The target is a putative CDGSH iron sulfur domain-containing protein from Deuterostomia.

Target sequence: MKICGSGKVNHKIDKHEAKVVTKIDIEDLGDVTAFCRCWQSAKFPLCDGTHNKHNKDCGDNVGPLLMNRRTDTS

Starting antibody Fv, with heavy chain (HC) and light chain (LC) each numbered sequentially: VH: EVQLVESGGGLVQPGGSLRLSCAASGFTSSFNFSHWVRQAPGKGLEWVASIFLYRGETSYADSVKGRFTISADTSKNTAYLQMNSLRAEDTAVYYCARSDLILISDFVIDFIHYWGQGTLVTVSS VL: DIQMTQSPSSLSASVGDRVTITCRASQSIDNRLAWYQQKPGKAPKLLIYSASNLQSGVPSRFSGSRSGTDFTLTISSLQPEDFATYYCQQSYSGTWTFGQGTKVEIK

Predicted starting complex, target first:
């Protein structure tokens, strides 16, 4: 699909919504996870690696948001 | 502890309907996938359907598309498989399954880790 | 759909043998392949995820590897509890597929 340079960021996620807002309870997160910032993940809002294909196809440098739970040191 | 318990299997005539249920416990997050995988007598495993519990996004094997519907009620921690227009070739043990999610490098993969014990569906005159 | 061709369909082996099972994908699936063990009357059990990662609690005699679209499950020294049917499964596409299975029997 030709999406490079179209001017849109979100090409496919919940296009019937006026605005796509993702709400996540912190308690639902594991110790480490990755969230989509390319808007093309099949597992949205999780990152599924589609940013790698997007970058290759479009010459871009998009990566996920990585979230880590800090480990106690006691 | 993770547990998956299927129910709803039984004998049904061709063209009939059945609804399978999968009660889950020990899971703490809706960021997960529920699956149905079936196994015909003496045959191999066949993936049937999946649902991403967080968004409700579904996917189906071509063999069941249009006839089966996967759904979930997250308040009851239960997934369902509605099976309509049943055929003899749908005869199988139906397993409910759940994924683990793992971060590999900078993206998430999911893979089936947790399985129920299965419920038998027999489609016969 | 991505076809997963598993071979052999069955094999006979003795305790202590090295056993190799292969699975070939009809297209590139990266490393998005899992291996399962299933004993009669039981649900499948995950052995290997992401082509080569050993699931917790699985004995180290099991290993997985990848060469292009060819994936291999190896049991380095077969034990009595390893006689079972083994399946590969791809999770690359939105429609998942299993190999046909390999039955490992006592010689």
């Amino acid at each position: 699909m030709k999406i490079c340079g179209s001017g849109k960021v979100n090409h496919k996620i919940d296009k019937h919504e006026a605005k796509v807002v993702t709400k996540i309870d912190i308690e639902d997160l594991g110790d480490v996870t990755a969230f989509c910032r390319c808007w093309q993940s099949a597992k949205f809002p999780l990152c599924d690696g589609t940013h790698n294909k997007h970058n290759k196809d479009c010459g871009d440098n998009v990566g996920p948001l990585l979230m880590n739970r800090r480990t106690d040191t006691s | 502890e993770v547990q998956l318990v299927e129910s709803g299997g039984g004998l049904v005539q061709p063209g009939g309907s059945l609804r399978l249920s999968c009660a889950a416990s020990g899971f703490t997050s809706s960021f997960n996938f529920s699956h149905w995988v079936r196994q015909a007598p003496g045959k191999g495993l066949e993936w049937v359907a999946s649902i991403f519990l967080y968004r409700g996004e579904t996917s189906y094997a071509d063999s069941v598309k249009g006839r089966f519907t996967i759904s979930a009620d997250t308040s009851k921690n239960t997934a369902y498989l509605q099976m309509n227009s049943l055929r003899a070739e749908d005869t199988a043990v139906y397993y409910c399954a759940r994924s683990d999610l793992i971060l590999i490098s900078d993206f998430v993969i999911d893979f089936i880790h947790y399985w129920g014990q299965g419920t038998l569906v027999t489609v016969s005159s | 759909d991505i076809q997963m061709t598993q071979s052999p369909s069955s094999l006979s082996a003795s305790v202590g043998d090295r056993v190799t099972i292969t699975c070939r994908a009809s297209q590139s699936i990266d490393n998005r392949l899992a291996w399962y063990q299933q004993k009669p009357g039981k649900a499948p059990k995950l052995l290997i995820y992401s082509a080569s990662n050993l699931q917790s609690g699985v004995p180290s005699r099991f290993s997985g590897s990848r060469s292009g679209t060819d994936f291999t499950l190896t049991i380095s020294s077969l034990q009595p509890e390893d006689f079972a049917t083994y399946y590969c499964q791809q999770s690359y596409s939105g429609t998942w597929t299993f190999g046909q299975g390999t039955k490992v029997e006592i010689k």

All structures and shifts in binding described here are computed predictions, not measurements.

## Mutant 1: HC V108Y

With HC V108Y, the predicted interaction with the target benefits. In CDR-H3, HC Val108 uses only its backbone, bonding to target Lys43 and Cys47. Tyrosine keeps the Cys47 bond, lies against Ala34 and Leu46, and hydrogen-bonds to the Ala34 backbone. These gains apparently outweigh losing the Lys43 bond and the HC Asp106 bond to target His51. This mutant becomes the baseline.

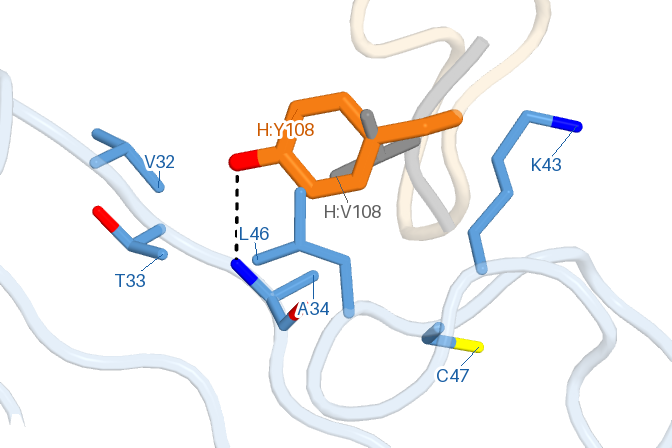
HC V108Y near target Ala34, Leu46 and Cys47, with the old side chain gray, the new one orange and target residues blue. Each close-up shows one of several predicted models, with close polar atoms joined by dashes; a bond that most other predictions lack is treated as absent in the text.

## Mutant 2: HC R55K

The change HC R55K hurts predicted binding. HC Arg55, in CDR-H2, forms a salt bridge with target Asp14 and touches Phe44, whereas lysine finds no lasting partner. Charge alone seems insufficient, perhaps because arginine's longer reach and flat guanidinium group matter. The baseline stays.

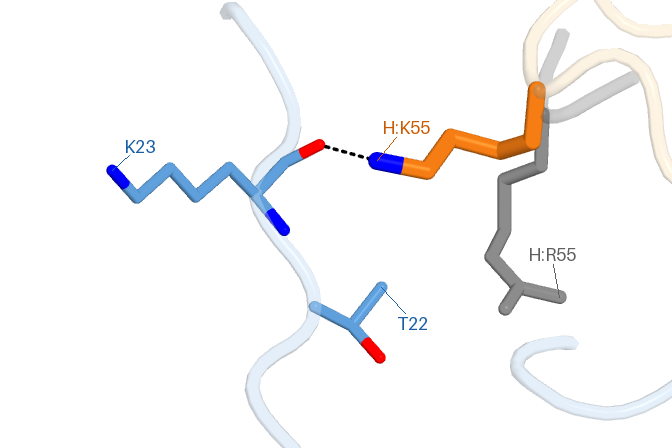
HC R55K near target Thr22 and Lys23, with the old binder laid onto the new pose.

## Mutant 3: HC L103I and D106W

Following HC L103I and D106W, the modelled complex is much less stable. HC Leu103 rests against target Val32, while isoleucine only grazes Val32 and Ala34. HC Trp106 meets target Leu66 instead of the aspartate's partner, Pro64. Looser packing or the bulky indole could be responsible, and neither change is kept.

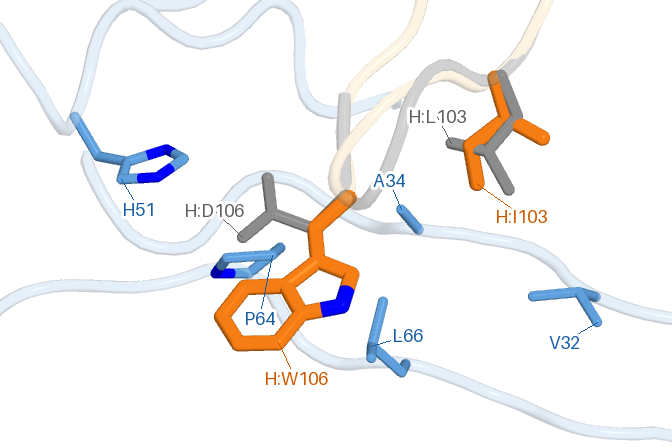
HC L103I and D106W near target Val32, Ala34, Pro64 and Leu66.

## Mutant 4: HC Y108R

For HC Y108R, predicted affinity falls far below the baseline. No reliable pose emerges, so the new contacts are unknown. A flexible cation is plausibly a poor substitute for a ring against nonpolar target Ala34 and Leu46. HC Tyr108 stays.

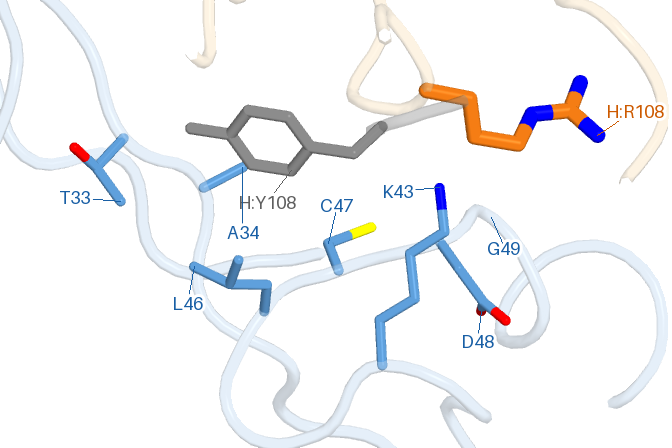
HC Y108R near target Ala34, Lys43, Leu46 and Cys47.

## Mutant 5: HC F107I and Y108H

With HC F107I and Y108H, modelled binding seems weaker than the baseline. HC His108 preserves the tyrosine's contacts and adds target Thr33. HC Ile107 covers target Asp48 and Gly49 but misses Cys47, which phenylalanine reaches, and HC Asp106 leaves target Pro64. The lost packing may explain the decline, though the changes are not separated here. Both are dropped.

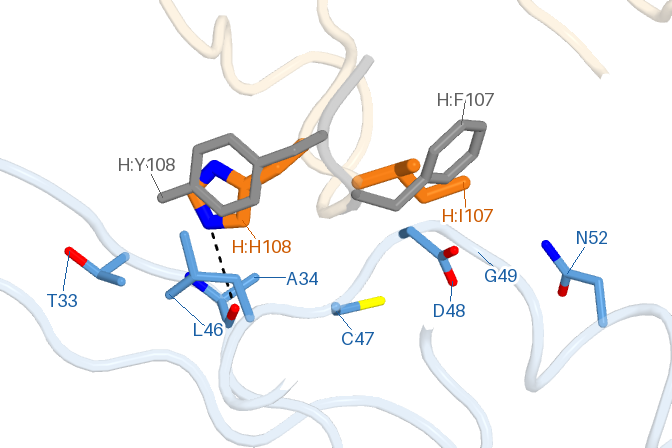
HC F107I and Y108H near target Ala34, Leu46, Cys47, Asp48 and Gly49.

## Mutant 6: HC L101F and F107Y

With HC L101F and F107Y, the predicted interaction benefits. HC Leu101 only brushes target Leu46, but phenylalanine settles against both Leu46 and Lys43. HC Tyr107 keeps the same target partners, Cys47 to Gly49, and HC Tyr108 now also touches Lys43. Fuller packing around that lysine is a plausible cause, but neither change can be credited alone. Both enter the baseline.

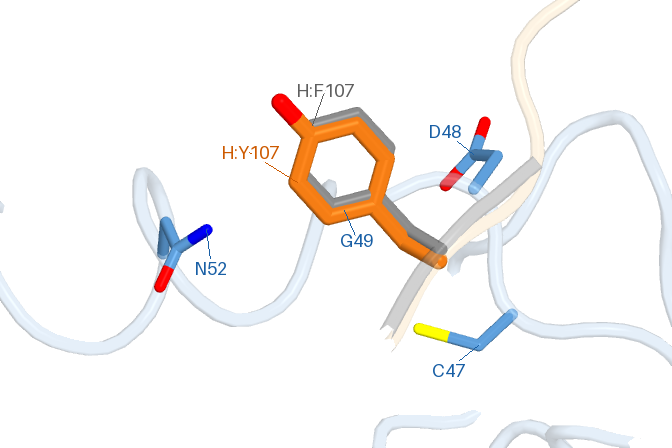
HC F107Y near target Cys47, Asp48 and Gly49.

## Mutant 7: HC Y108R

Evaluated on the updated baseline, HC Y108R badly hurts predicted binding. Again the pose is too uncertain to interpret. The tyrosine it replaces now touches target Lys43 as well as Ala34 and Leu46, so charge repulsion may compound the loss of the ring. The baseline holds.

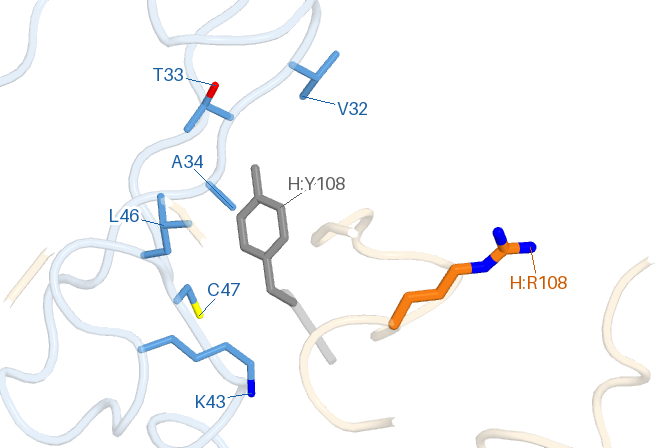
HC Y108R near target Ala34, Lys43 and Leu46, with the mutant laid onto the earlier design's pose.

## Mutant 8: HC D110Q and LC R32D

Following HC D110Q and LC R32D, the complex is predicted to be far less stable. HC Gln110 still touches target Lys43 but cannot form the aspartate's salt bridge. In CDR-L1, replacing LC Arg32 removes a like charge near Lys43, but also a hydrogen bond to the target Asp48 backbone, and LC Asp32 makes no persistent contact. The lost polar bonds probably outweigh any relief from repulsion. Neither change is kept.

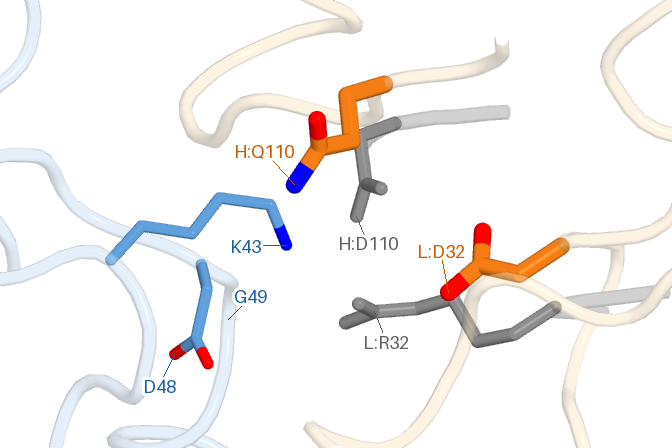
HC D110Q and LC R32D near target Lys43 and Asp48.

## Mutant 9: HC Y108V

For the reversion HC Y108V, predicted affinity falls sharply. Valine retains only the backbone bond to target Cys47, giving up the Ala34 hydrogen bond and the packing with Ala34, Lys43 and Leu46. HC Asp106 regains its bond to target His51, apparently without compensating. The baseline keeps tyrosine.

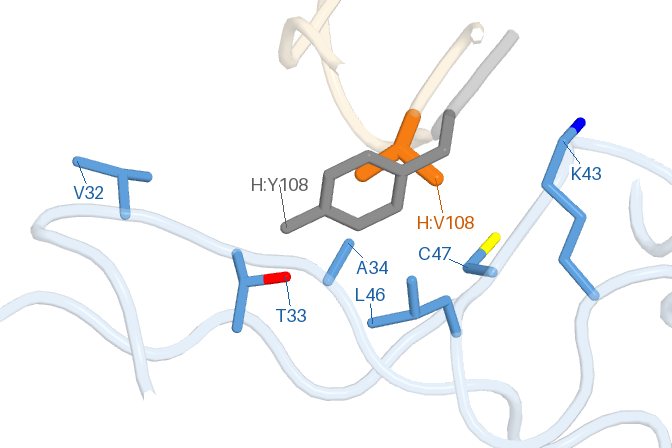
HC Y108V near target Ala34, Lys43, Leu46 and Cys47.

## Mutant 10: HC F52Y

Computed binding for HC F52Y seems stronger than the baseline. HC Phe52, in CDR-H2, simply leans on target Lys43. Tyrosine keeps that contact and hydrogen-bonds to the backbone of Lys43 and Phe44, so the hydroxyl likely anchors this loop without sacrificing packing. This mutant is the new baseline.

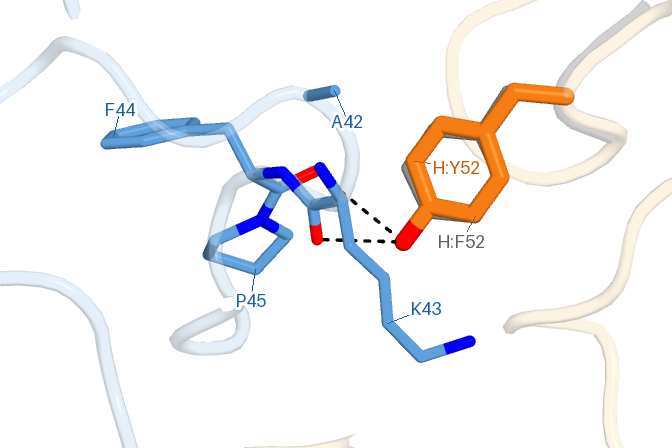
HC F52Y near target Lys43 and Phe44.

## Mutant 11: HC Y108I and D110W

With HC Y108I and D110W, the predicted interaction suffers. HC Ile108 still touches target Ala34 and Leu46 but loses the Ala34 hydrogen bond and the Lys43 contact. HC Trp110 lies against Lys43 and Leu46 without a salt bridge, and HC Tyr52 loses its bond to target Phe44. Added nonpolar bulk seems a poor trade for these polar links. The baseline stays.

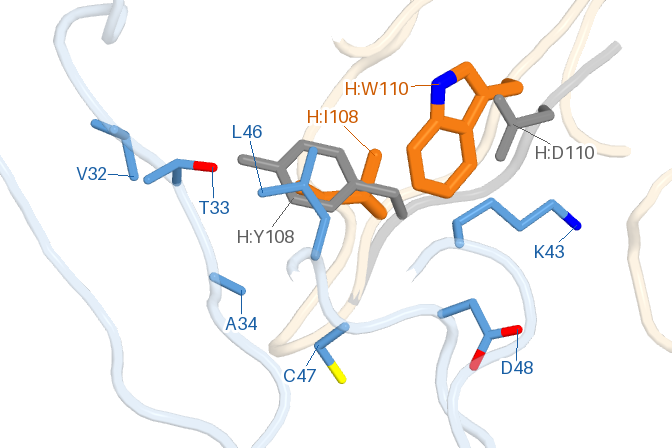
HC Y108I and D110W near target Ala34, Lys43 and Leu46.

## Mutant 12: HC Y107V

The change HC Y107V hurts predicted binding. Tyrosine spans target Cys47, Asp48 and Gly49, whereas valine, like isoleucine earlier, misses Cys47. A flat ring probably covers this stretch of loop better than a branched side chain. HC Tyr107 is retained.

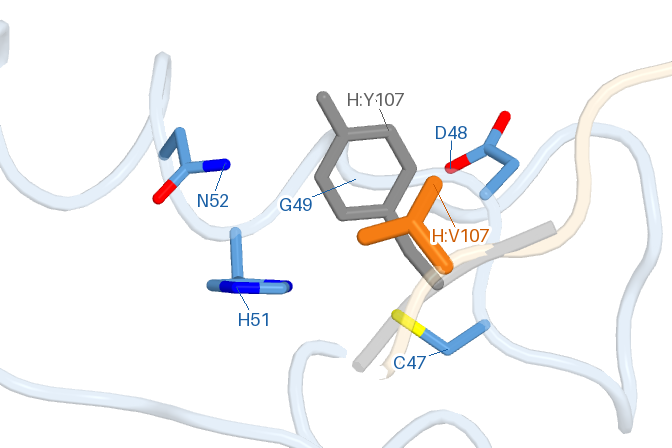
HC Y107V near target Cys47, Asp48 and Gly49.

## Mutant 13: HC Y52E and Y107I

Following HC Y52E and Y107I, the modelled complex is far less stable. Without a dependable pose, contacts cannot explain the result. The changes remove the rings facing target Lys43 and Cys47 to Gly49, and any attraction between glutamate and Lys43 appears insufficient to replace them. Both are dropped.

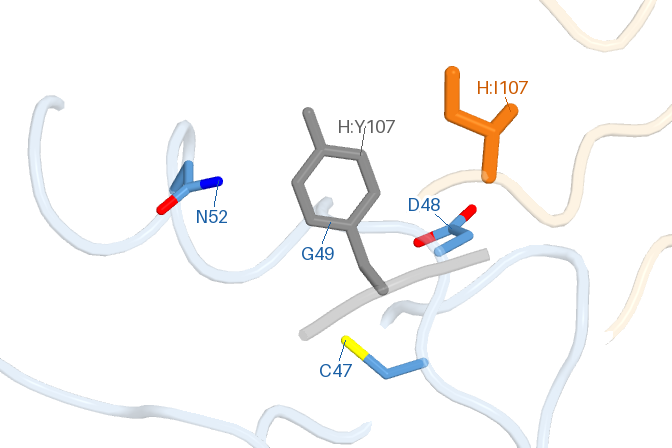
HC Y107I near target Cys47, Asp48 and Gly49, with the mutant laid onto the earlier design's pose.

## Mutant 14: HC Y52E and Y107N

For HC Y52E with Y107N, predicted affinity falls steeply, and the pose is again unresolved. Polar asparagine at HC 107 rescues the pair no better than isoleucine. The shared HC Glu52 is a suspect, but both mutants also lose HC Tyr107. The baseline holds.

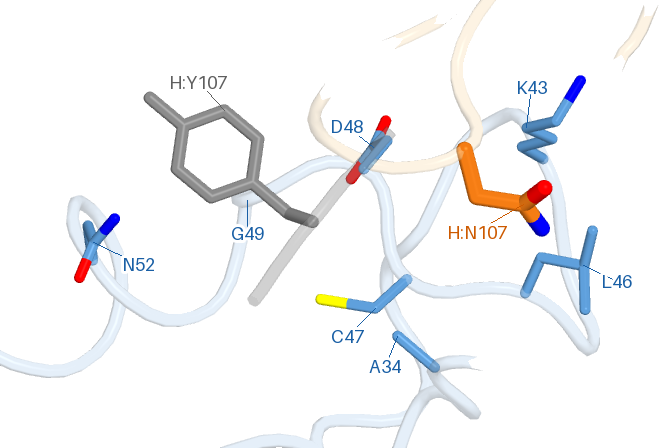
HC Y107N near target Cys47, Asp48 and Gly49, with the mutant laid onto the earlier design's pose.

## Mutant 15: HC R55M and Y108I

With HC R55M and Y108I, predicted binding seems much weaker than the baseline. HC Met55 still touches target Phe44 but loses the arginine's Ile13 contact and Asp14 salt bridge. HC Ile108 keeps target Lys43, Leu46 and Cys47 but lets go of Ala34. Each change removes a polar anchor, so both may contribute, and neither is kept.

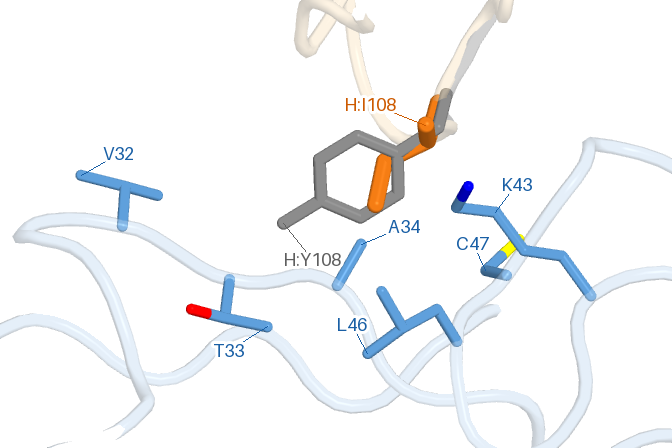
HC Y108I near target Ala34, Lys43, Leu46 and Cys47.

## Mutant 16: HC Y108H

With HC Y108H, the predicted interaction is essentially unaffected. Histidine reproduces the tyrosine's contacts, including the hydrogen bond to the target Ala34 backbone, and adds Thr33. A ring that can donate a hydrogen bond seems to be what counts. This also points to HC F107I as the liability in mutant 5, although that baseline differs. HC Tyr108 stays.

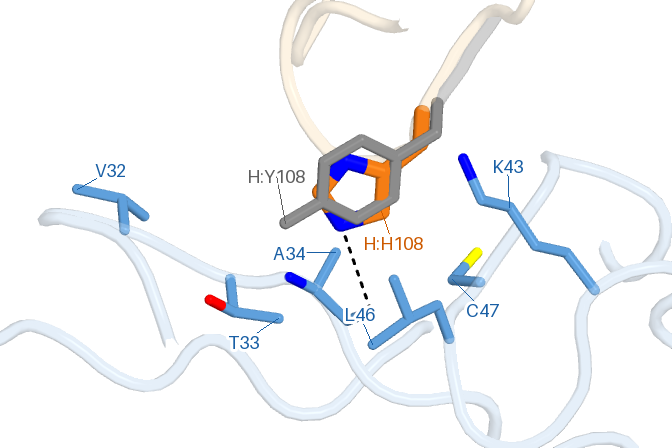
HC Y108H near target Thr33, Ala34, Lys43 and Leu46.

## Mutant 17: HC F31K

The change HC F31K neither clearly helps nor hurts predicted binding. In CDR-H1, lysine touches target Pro45 and Leu46 as phenylalanine does, presumably through its aliphatic stem. The backbone bond to target Lys43 disappears, while HC Tyr52 gains contact with target Phe44. The baseline keeps HC Phe31.

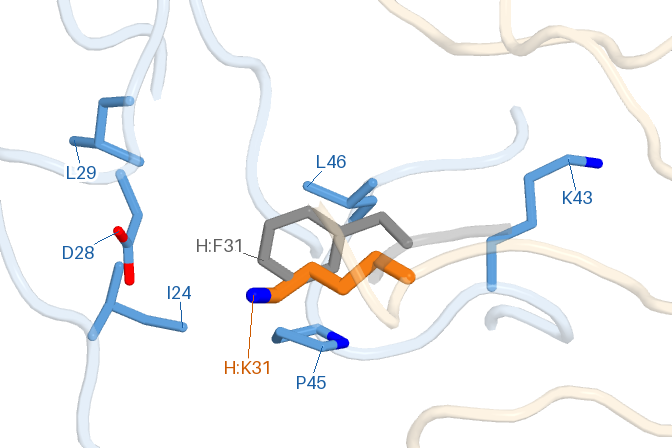
HC F31K near target Lys43, Pro45 and Leu46.

## Mutant 18: HC F31L and Y52S

Following HC F31L and Y52S, the modelled complex is much less stable. HC Leu31 keeps target Leu46 and gains Ile24, but loses Pro45 and the Lys43 bond. HC Ser52 has no sustained contact, its hydroxyl probably falling short of the target Lys43 and Phe44 backbone. Since HC 31 tolerates lysine, serine is the likelier cause, though it is not tested alone. Neither change is kept.

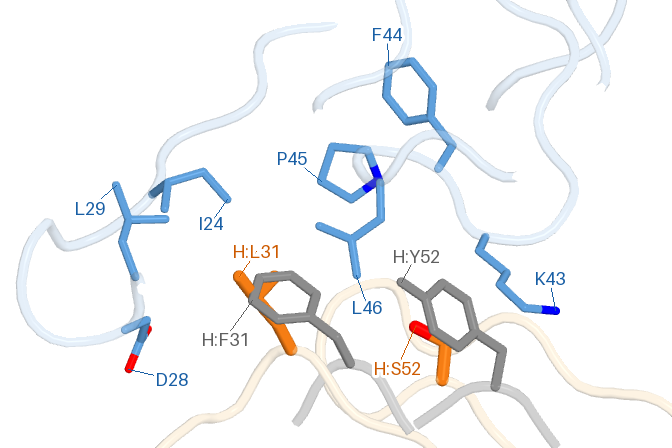
HC F31L and Y52S near target Ile24, Lys43, Phe44 and Leu46.

## What this target wants

The best design is mutant 10, which carries HC F52Y, L101F, F107Y and V108Y. It is predicted to bind far better than the start, with a confidently modelled interface.

Final sequence: VH: EVQLVESGGGLVQPGGSLRLSCAASGFTSSFNFSHWVRQAPGKGLEWVASIYLYRGETSYADSVKGRFTISADTSKNTAYLQMNSLRAEDTAVYYCARSDFILISDYYIDFIHYWGQGTLVTVSS VL: DIQMTQSPSSLSASVGDRVTITCRASQSIDNRLAWYQQKPGKAPKLLIYSASNLQSGVPSRFSGSRSGTDFTLTISSLQPEDFATYYCQQSYSGTWTFGQGTKVEIK

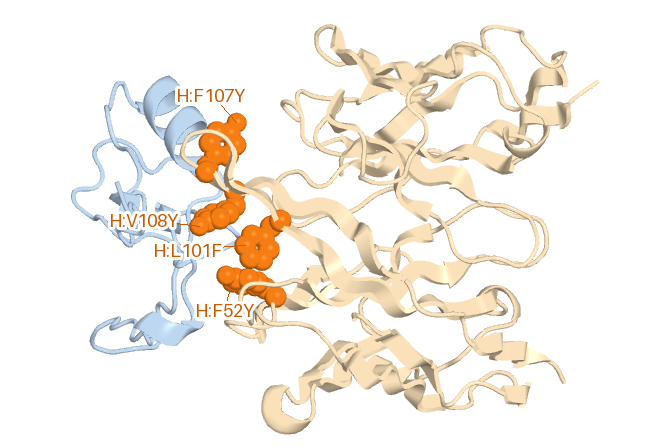
The final complex, with the target pale blue, the binder pale orange and side chains that differ from the start as orange spheres.

The predictions favor aromatic side chains around the target loop from Lys43 to Gly49, especially rings that also bond to target backbone. HC 108 does best with tyrosine or histidine, reaching target Ala34 and Leu46, and HC 52 with tyrosine, reaching the Lys43 and Phe44 backbone. HC 107 prefers a ring across target Cys47 to Gly49. HC Phe101 adds packing with Lys43, though its benefit is seen only alongside HC Tyr107.

They also favor keeping HC Arg55 opposite target Asp14 and, on the evidence of paired changes, HC Asp110 opposite Lys43, LC Arg32 beside Asp48, and HC Leu103 and Asp106 against Val32 and Pro64. HC 31 appears more permissive, accepting lysine.

The models argue against arginine or valine at HC 108, valine at HC 107 and lysine at HC 55. Less certainly, they disfavor small or acidic residues at HC 52 and trading salt bridges for hydrophobic bulk.